# Substitutions in a minibinder directed at RibD

The target is the riboflavin biosynthesis protein RibD, or possibly one domain of it, and the binder is a helical miniprotein of 83 residues.

Target sequence: MVTVTADMAISLDGFVAGPGVSLDNPGGDGAEVIFDWIHGLASWRERQGMTGGAENRDSELMREWFDATGAVVMGRMMYDTGEEFWGDNPPFRTPVFVLTHRPRPTLVKEGGTTFTFVTDGIHSALDQAKAAAGDRNVDIAGGASTVQQYLGAGLIDEVQLHVVPALLGAGLRLFDGIGTERRNLEIVRVVDTPLATHLKYRLVK

Starting binder sequence: MRELLGEAARAFAEMAEKLRKRRSYFAMAVILGWEHGLKILSEVLDDPSISDETKREAYEALMRQILSGSGSASLAIRKVVSR

Co-folded model of the target and the binder:
């Protein structure tokens, strides 16, 4: 059974992006604290063809994610804001399914990444990603609105939050807009490090 | 061949300044990748076992990534050198 995951860095007060999100400011104002700690990890650097970085528990968790993930689903905004920066060899190294209303031919990149543009909704994208993932996970990579859609539809099995020690005070809250129905979680794992508190939960279905 | 490193470093400085204004997770990763790519290029240019043709190809691979704003710079250089 393929596990559907969401894996997000997040501020203590629940924001995954700062205010003022746009194509020219995709993380929003002041959001670097949510993301910059990742750039120092050996596992992240290795994926970019770089050397160095910390060999620590944070890095181990990121390698676990890379190894476990066989396909990715993302929103069009995440694709649009990232594509120019990822270049010829994006870090995903898996099939990626992009939710969009505009059809586009499949893009084949170096290193194992492909981008397939899905126009018939979140169920179609997820079904294709499951087929491509084999026995590995499907990750709903983002943005926030895409994760919210899959959560609201009851389609995510596990959530991992990398809670950084910061209060952002404004921005995009991950768990806004998922409906008012209470959702129960089981604690799967808690790992604290100097950089983040890593919380993994399973959604009770 | 030292001239090539200087040209790449100048392109890096100019493009990194532009990218820092974007305040993007992706842009910061790109800058780090370019910086590491410059380190790889420096090592390549100093390696007497590497042909001048391959050194120039490494330079061109890095410059293409910097000028296009792409974060694949380290991977692109390694691909050229590993041939």
């Amino acid at each position: 059974m393929v596990t559907v995951t969401a894996d997000m860095a997040i501020s203590l007060d629940g924001f995954v992006a700062g205010p003022g999100v746009s194509l020219d400011n995709p993380g929003g104002d002041g959001a670097e604290v949510i993301f910059d700690w990742i750039h120092g990890l050996a596992s992240w650097r290795e994926r970019q063809g770089m050397t160095g970085g910390a060999e620590n528990r944070d890095s181990e968790l990121m390698r676990e994610w890379f190894d476990a993930t066989g396909a990715v689903v993302m929103g069009r905004m995440m694709y649009d804001t990232g594509e120019e920066f990822w270049g010829d060899n994006p870090p995903f190294r898996t099939p990626v399914f992009v939710l969009t209303h505009r059809p586009r031919p499949t893009l084949v990149k170096e290193g194992g990444t492909t981008f397939t543009f899905v126009t018939d909704g979140i169920h179609s994208a997820l079904d294709q990603a499951k087929a491509a993932a084999g026995d590995r996970n499907v990750d709903i990579a983002g943005g926030a609105s895409t994760v919210q859609q899959y959560l609201g539809a009851g389609l995510i099995d596990e959530v991992q939050l990398h809670v950084v020690p910061a209060l952002l005070g404004a921005g995009l809250r991950l768990f806004d807009g998922i409906g008012t129905e209470r959702r129960n979680l089981e604690i799967v794992r808690v790992v604290d490090t100097p950089l983040a508190t890593h919380l993994k939960y399973r959604l009770v279905k | 061949m030292r001239e090539l490193l200087g040209e790449a470093a100048r392109a890096f400085a100019e493009m990194a300044e532009k990218l820092r204004k974007r305040r993007s997770y992706f842009a910061m990763a790109v800058i780090l990748g370019w910086e590491h790519g410059l380190k790889i290029l420096s090592e390549v240019l100093d390696d007497p076992s590497i042909s001048d043709e391959t050194k120039r190809e490494a330079y061109e691979a890095l410059m293409r990534q910097i000028l296009s704003g792409s974060g694949s710079a380290s991977l692109a250089i390694r691909k050229v050198v590993s041939r």

The site on RibD includes helical segments bearing the aromatic residues F35, H39, W44, F85 and W86. Loops at L23–G30, G49–T51 and G87–N89 offer backbone groups for hydrogen bonding, and D29, E32, E84 and E110 supply negative charge. All structures and changes in binding described here come from computation, not from measurement. Each design is made from, and compared with, the best design so far; substitutions always refer to the binder.

Design 1. S72L replaces a loop serine that hydrogen-bonds to the backbone of target W86, D88 and N89. The substitution is predicted to destabilize the complex severely. No reliable binding mode emerges, plausibly because the leucine side chain cannot satisfy these polar backbone groups. The starting design is retained.

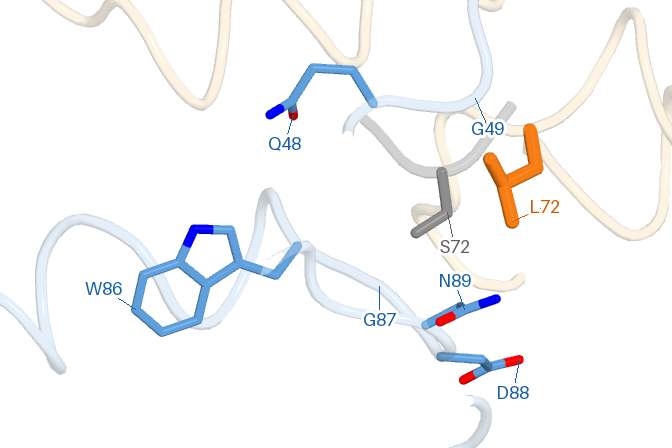
S72L near target Q48, G49 and W86–N89, with the old side chain in gray, the new one in orange and target residues in blue. The close-ups each come from a single predicted structure, whose polar contacts are dashed; the text counts only contacts that most of the models share.

Design 2. R22E and F26H are made together. Binder R22 forms a salt bridge with target E84, hydrogen-bonds to the L23 backbone and lies against F85, while binder F26 contacts target T81, G82, F85 and W86. The pair is predicted to impair binding greatly and is dropped. The binder cannot be placed with confidence, and this comparison cannot separate the charge reversal from the more polar ring.

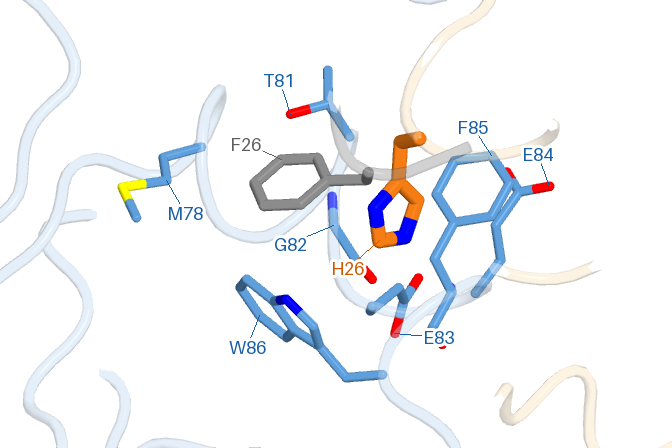
F26H, with the variant overlaid on the earlier design's pose, near target M78 and T81–W86.

Design 3. R22E alone reverses the charge of the helix 1 residue that engages target L23, E84 and F85. This too is expected to hurt badly, even with binder F26 intact. The bound arrangement is uncertain, but a likely cause is that attraction to target E84 turns into repulsion. Arginine stays.

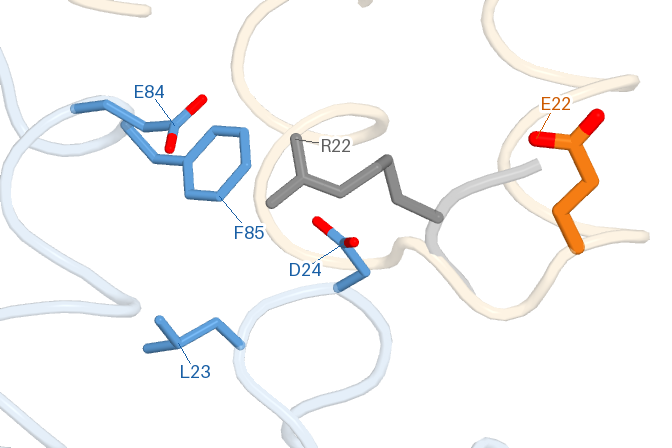
R22E, with the variant overlaid on the earlier design's pose, near target L23, D24, E84 and F85.

Design 4. F26W and V30I enlarge two helix 2 residues that both touch target F85, with the first also reaching T81, G82 and W86. Predicted binding is essentially unchanged, and neither is kept. Binder W26 contacts target G82, F85 and W86, and the isoleucine still meets F85; elsewhere, binder R23 gains a salt bridge to target D29. This patch seems to accept the extra bulk without rewarding it.

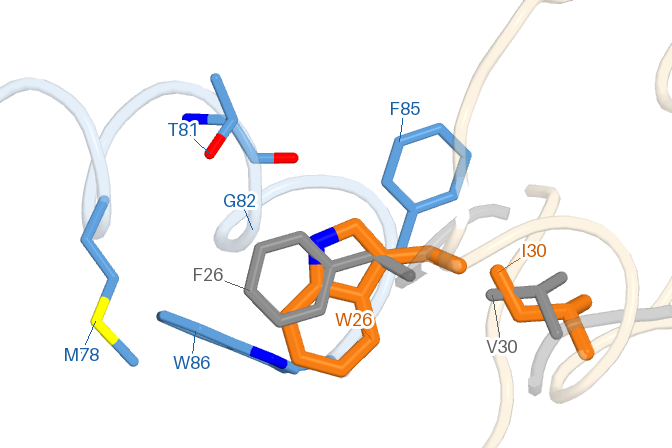
F26W and V30I beside target M78, T81, G82, F85 and W86.

Design 5. S72N puts an amide in place of the hydroxyl at the loop position bonded to the backbone of target W86, D88 and N89. It is predicted to stabilize the complex, giving a new best design so far. Asparagine keeps those hydrogen bonds and adds packing against target G87 and N89. Binder R23 also pairs with target D29, and binder Y25 reaches target P26 and G27. Since leucine is similar in size, polarity probably explains why asparagine suits this position.

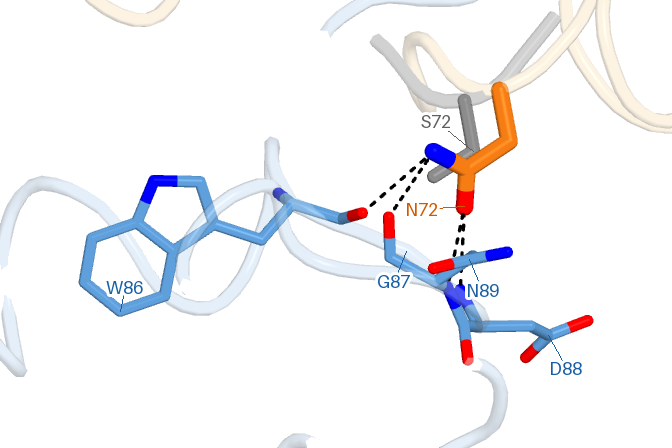
S72N alongside target W86, G87, D88 and N89.

Design 6. Y25F removes the hydroxyl from a helix 2 tyrosine resting on target P26, G27 and F35. The effect on binding is predicted to be about neutral, so tyrosine remains. The phenylalanine contacts target F35, I38, H39 and W44, and its backbone hydrogen-bonds to H39. The new helix contacts may simply offset the lost loop contacts.

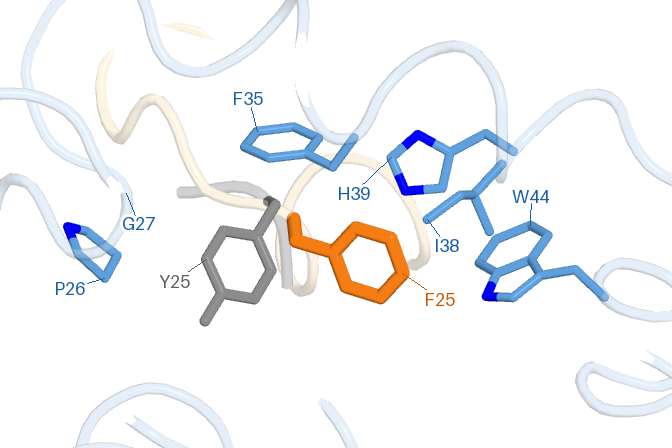
Y25F among target P26, G27, F35, I38, H39 and W44.

Design 7. F26D and L75E introduce two acidic side chains. Binder F26 sits against target M78, T81, G82, F85 and W86, and binder L75, in helix 4, against target G49 and N89. Little change in stability is predicted, and the pair is not adopted. The aspartate touches target F85 and W86 and hydrogen-bonds to W86, while the glutamate touches and hydrogen-bonds to N89. These polar contacts may compensate for reduced packing and for the lost backbone bond between binder G71 and target F85.

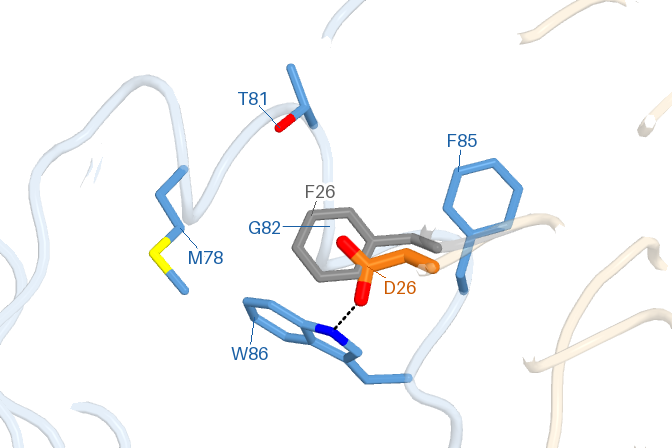
F26D beside target M78, T81, G82, F85 and W86.

Design 8. A27I enlarges a helix 2 alanine that lies against target F85. A large loss of binding is predicted, and alanine is kept. The variant has no dependable placement on RibD, which suggests that there is too little room here for a branched side chain.

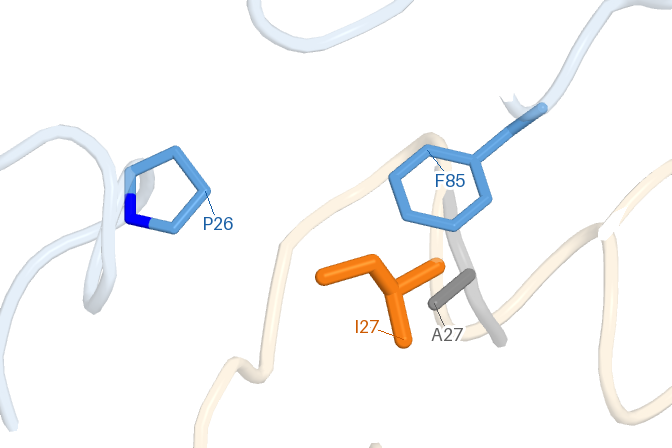
A27I with target P26 and F85.

Design 9. S74P replaces a helix 4 serine in contact with target G49. The substitution is predicted to improve binding and is carried forward with S72N. Proline touches both G49 and M50 of the target, although binder Y25 loses contact with target P26. The ring may help by adding nonpolar surface and stiffening the backbone near the start of the helix.

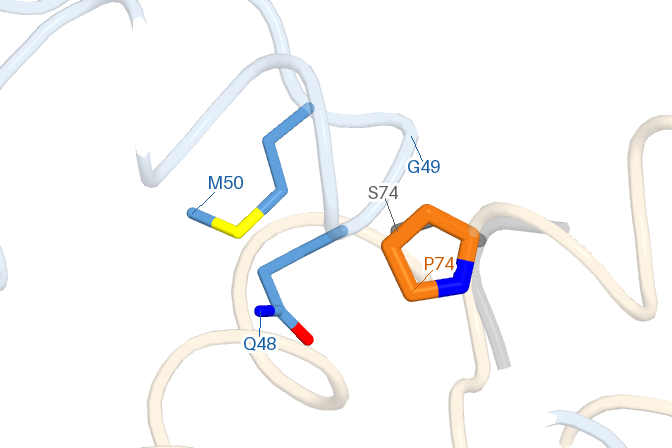
S74P next to target Q48, G49 and M50.

Design 10. S70G removes the side chain of a loop serine that leans on target F85. This is expected to hurt, and serine is retained. Glycine makes no persistent target contact, and binder L32 loses its contact with target W44. Reduced packing and a more flexible loop are both plausible causes.

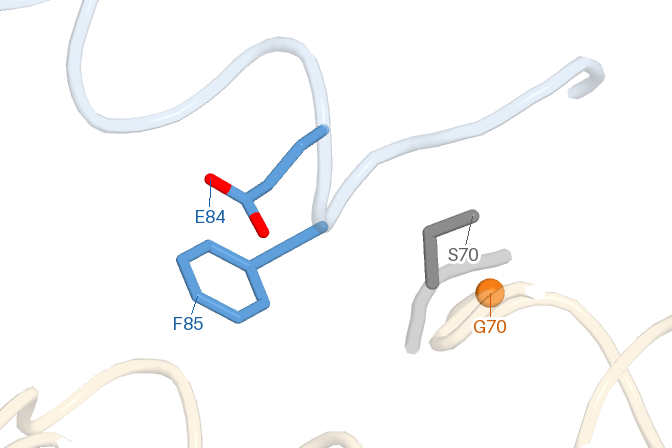
S70G near target E84 and F85.

Design 11. Y25Q and P74Y alter the tyrosine touching target F35 and the proline touching target G49 and M50. Together they are predicted to destabilize the complex, and both are discarded. The new side chains keep the same partners, but two hydrogen bonds to the target backbone disappear: binder G71 to F85 and binder R78 to G49. The binder may sit less snugly, though neither substitution can be singled out.

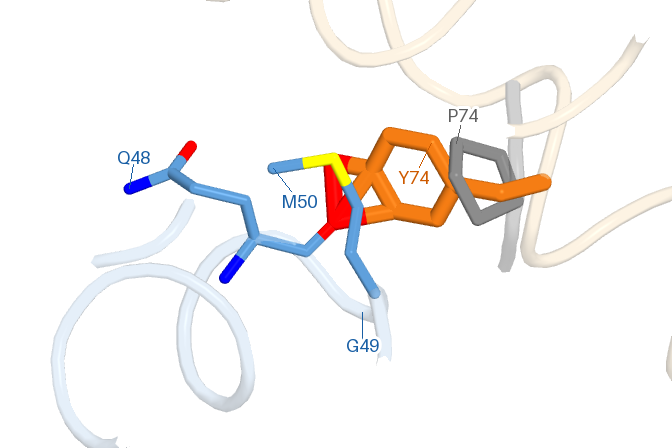
P74Y next to target Q48, G49 and M50.

Design 12. S70I places a branched hydrocarbon where the loop serine meets target F85. It is predicted to impair binding severely and is rejected. With no trustworthy model of the complex, crowding between the binder loop and the target is only a tentative explanation.

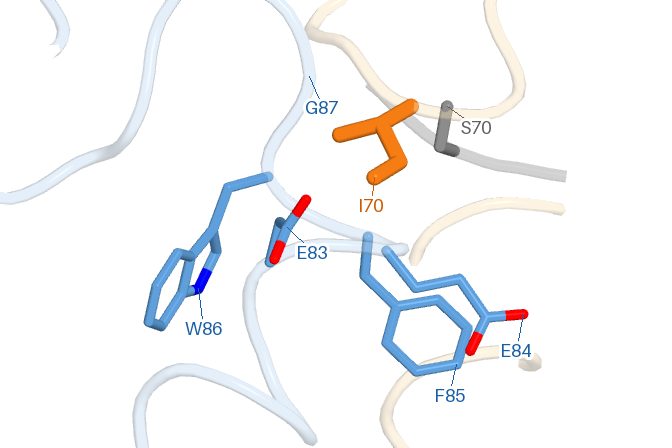
S70I near target E83–G87.

Design 13. F12Y is combined with Y25F. Binder F12, in helix 1, has no lasting target contact, and binder Y25 now touches only target F35. The combination is expected to help and becomes the best design so far. Binder Y12 makes no stable target contact either, whereas F25 again contacts target F35, I38, H39 and W44 and bonds through its backbone to H39. Binder R22 and R23 gain hydrogen bonds to the backbone of target D24 and G27, respectively, while binder H36 loses one to target T51. Because Y25F alone is neutral in design 6, the gain could reflect F12Y, the background now containing P74, or their interplay with F25.

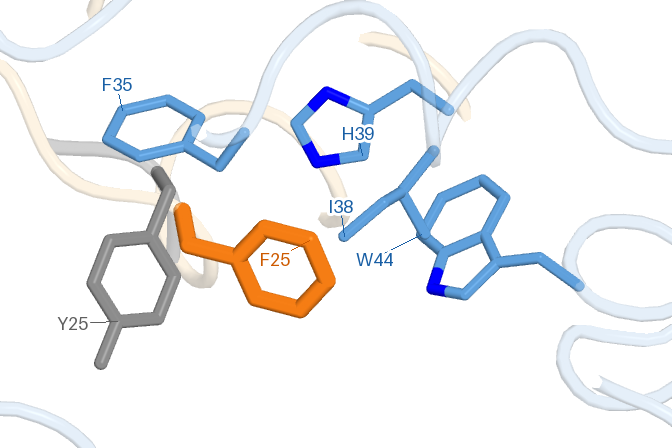
Y25F among target F35, I38, H39 and W44.

Design 14. S24N and P74A change a loop serine lying on target P26 and the proline lying on target G49. The complex is predicted to be strongly destabilized, so neither is kept. No convincing bound structure is obtained, leaving no contacts to explain the result. Crowding at position 24 or lost rigidity at position 74 could contribute.

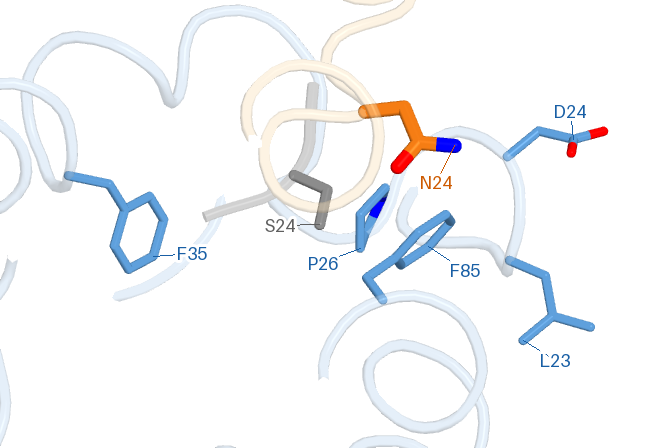
S24N near target L23, D24, P26, F35 and F85.

Design 15. S70T adds a methyl group to the serine beside target F85. This is predicted to impair binding, and serine stays. Threonine contacts target F85 and G87, and binder H36 regains its bond to target T51. Binder N72 trades a hydrogen bond to the backbone of target Q48 for one to W86 and packing on N89. These contacts do not readily explain the loss; branching may strain the loop.

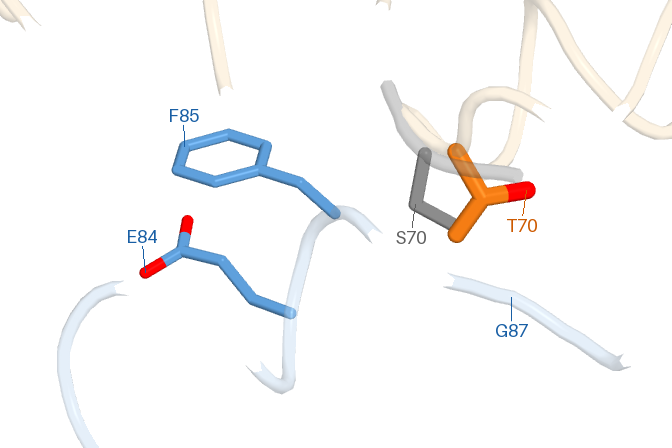
S70T near target E84, F85 and G87.

The best design overall is design 13, which carries F12Y, Y25F, S72N and S74P. It is predicted to bind far better than the starting design, and its interface is modelled with confidence.

Final binder sequence: MRELLGEAARAYAEMAEKLRKRRSFFAMAVILGWEHGLKILSEVLDDPSISDETKREAYEALMRQILSGSGNAPLAIRKVVSR

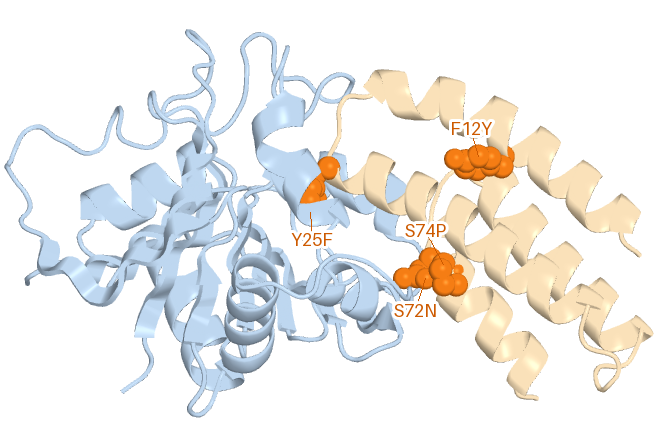
The final complex, with the target in pale blue, the binder in pale orange and side chains that differ from the start as orange spheres.

The predictions favor a binder that closely surrounds target F85, here through L19, R22, F26, A27, V30, S70 and the backbone of G71. Within this group they favor arginine at 22, opposite target E84, a small residue at 27, and serine at 70 over glycine, threonine or isoleucine. Position 26 appears more tolerant despite its extensive contacts, although tryptophan and aspartate are each tested only alongside another substitution.

Along the target's loops, the preferred binder residues are a hydrogen-bonding asparagine at 72 and a rigid proline at 74. Phenylalanine at 25 fits against target F35, I38, H39 and W44, with a predicted advantage seen only together with binder Y12 and P74. Binder H36, R78 and K79 add polar contacts to target T51, G49 and E110, but their importance is untested. The predictions argue most strongly against negative charge at 22, bulky aliphatic side chains at 27, 70 or 72, and the pairing of S24N with P74A.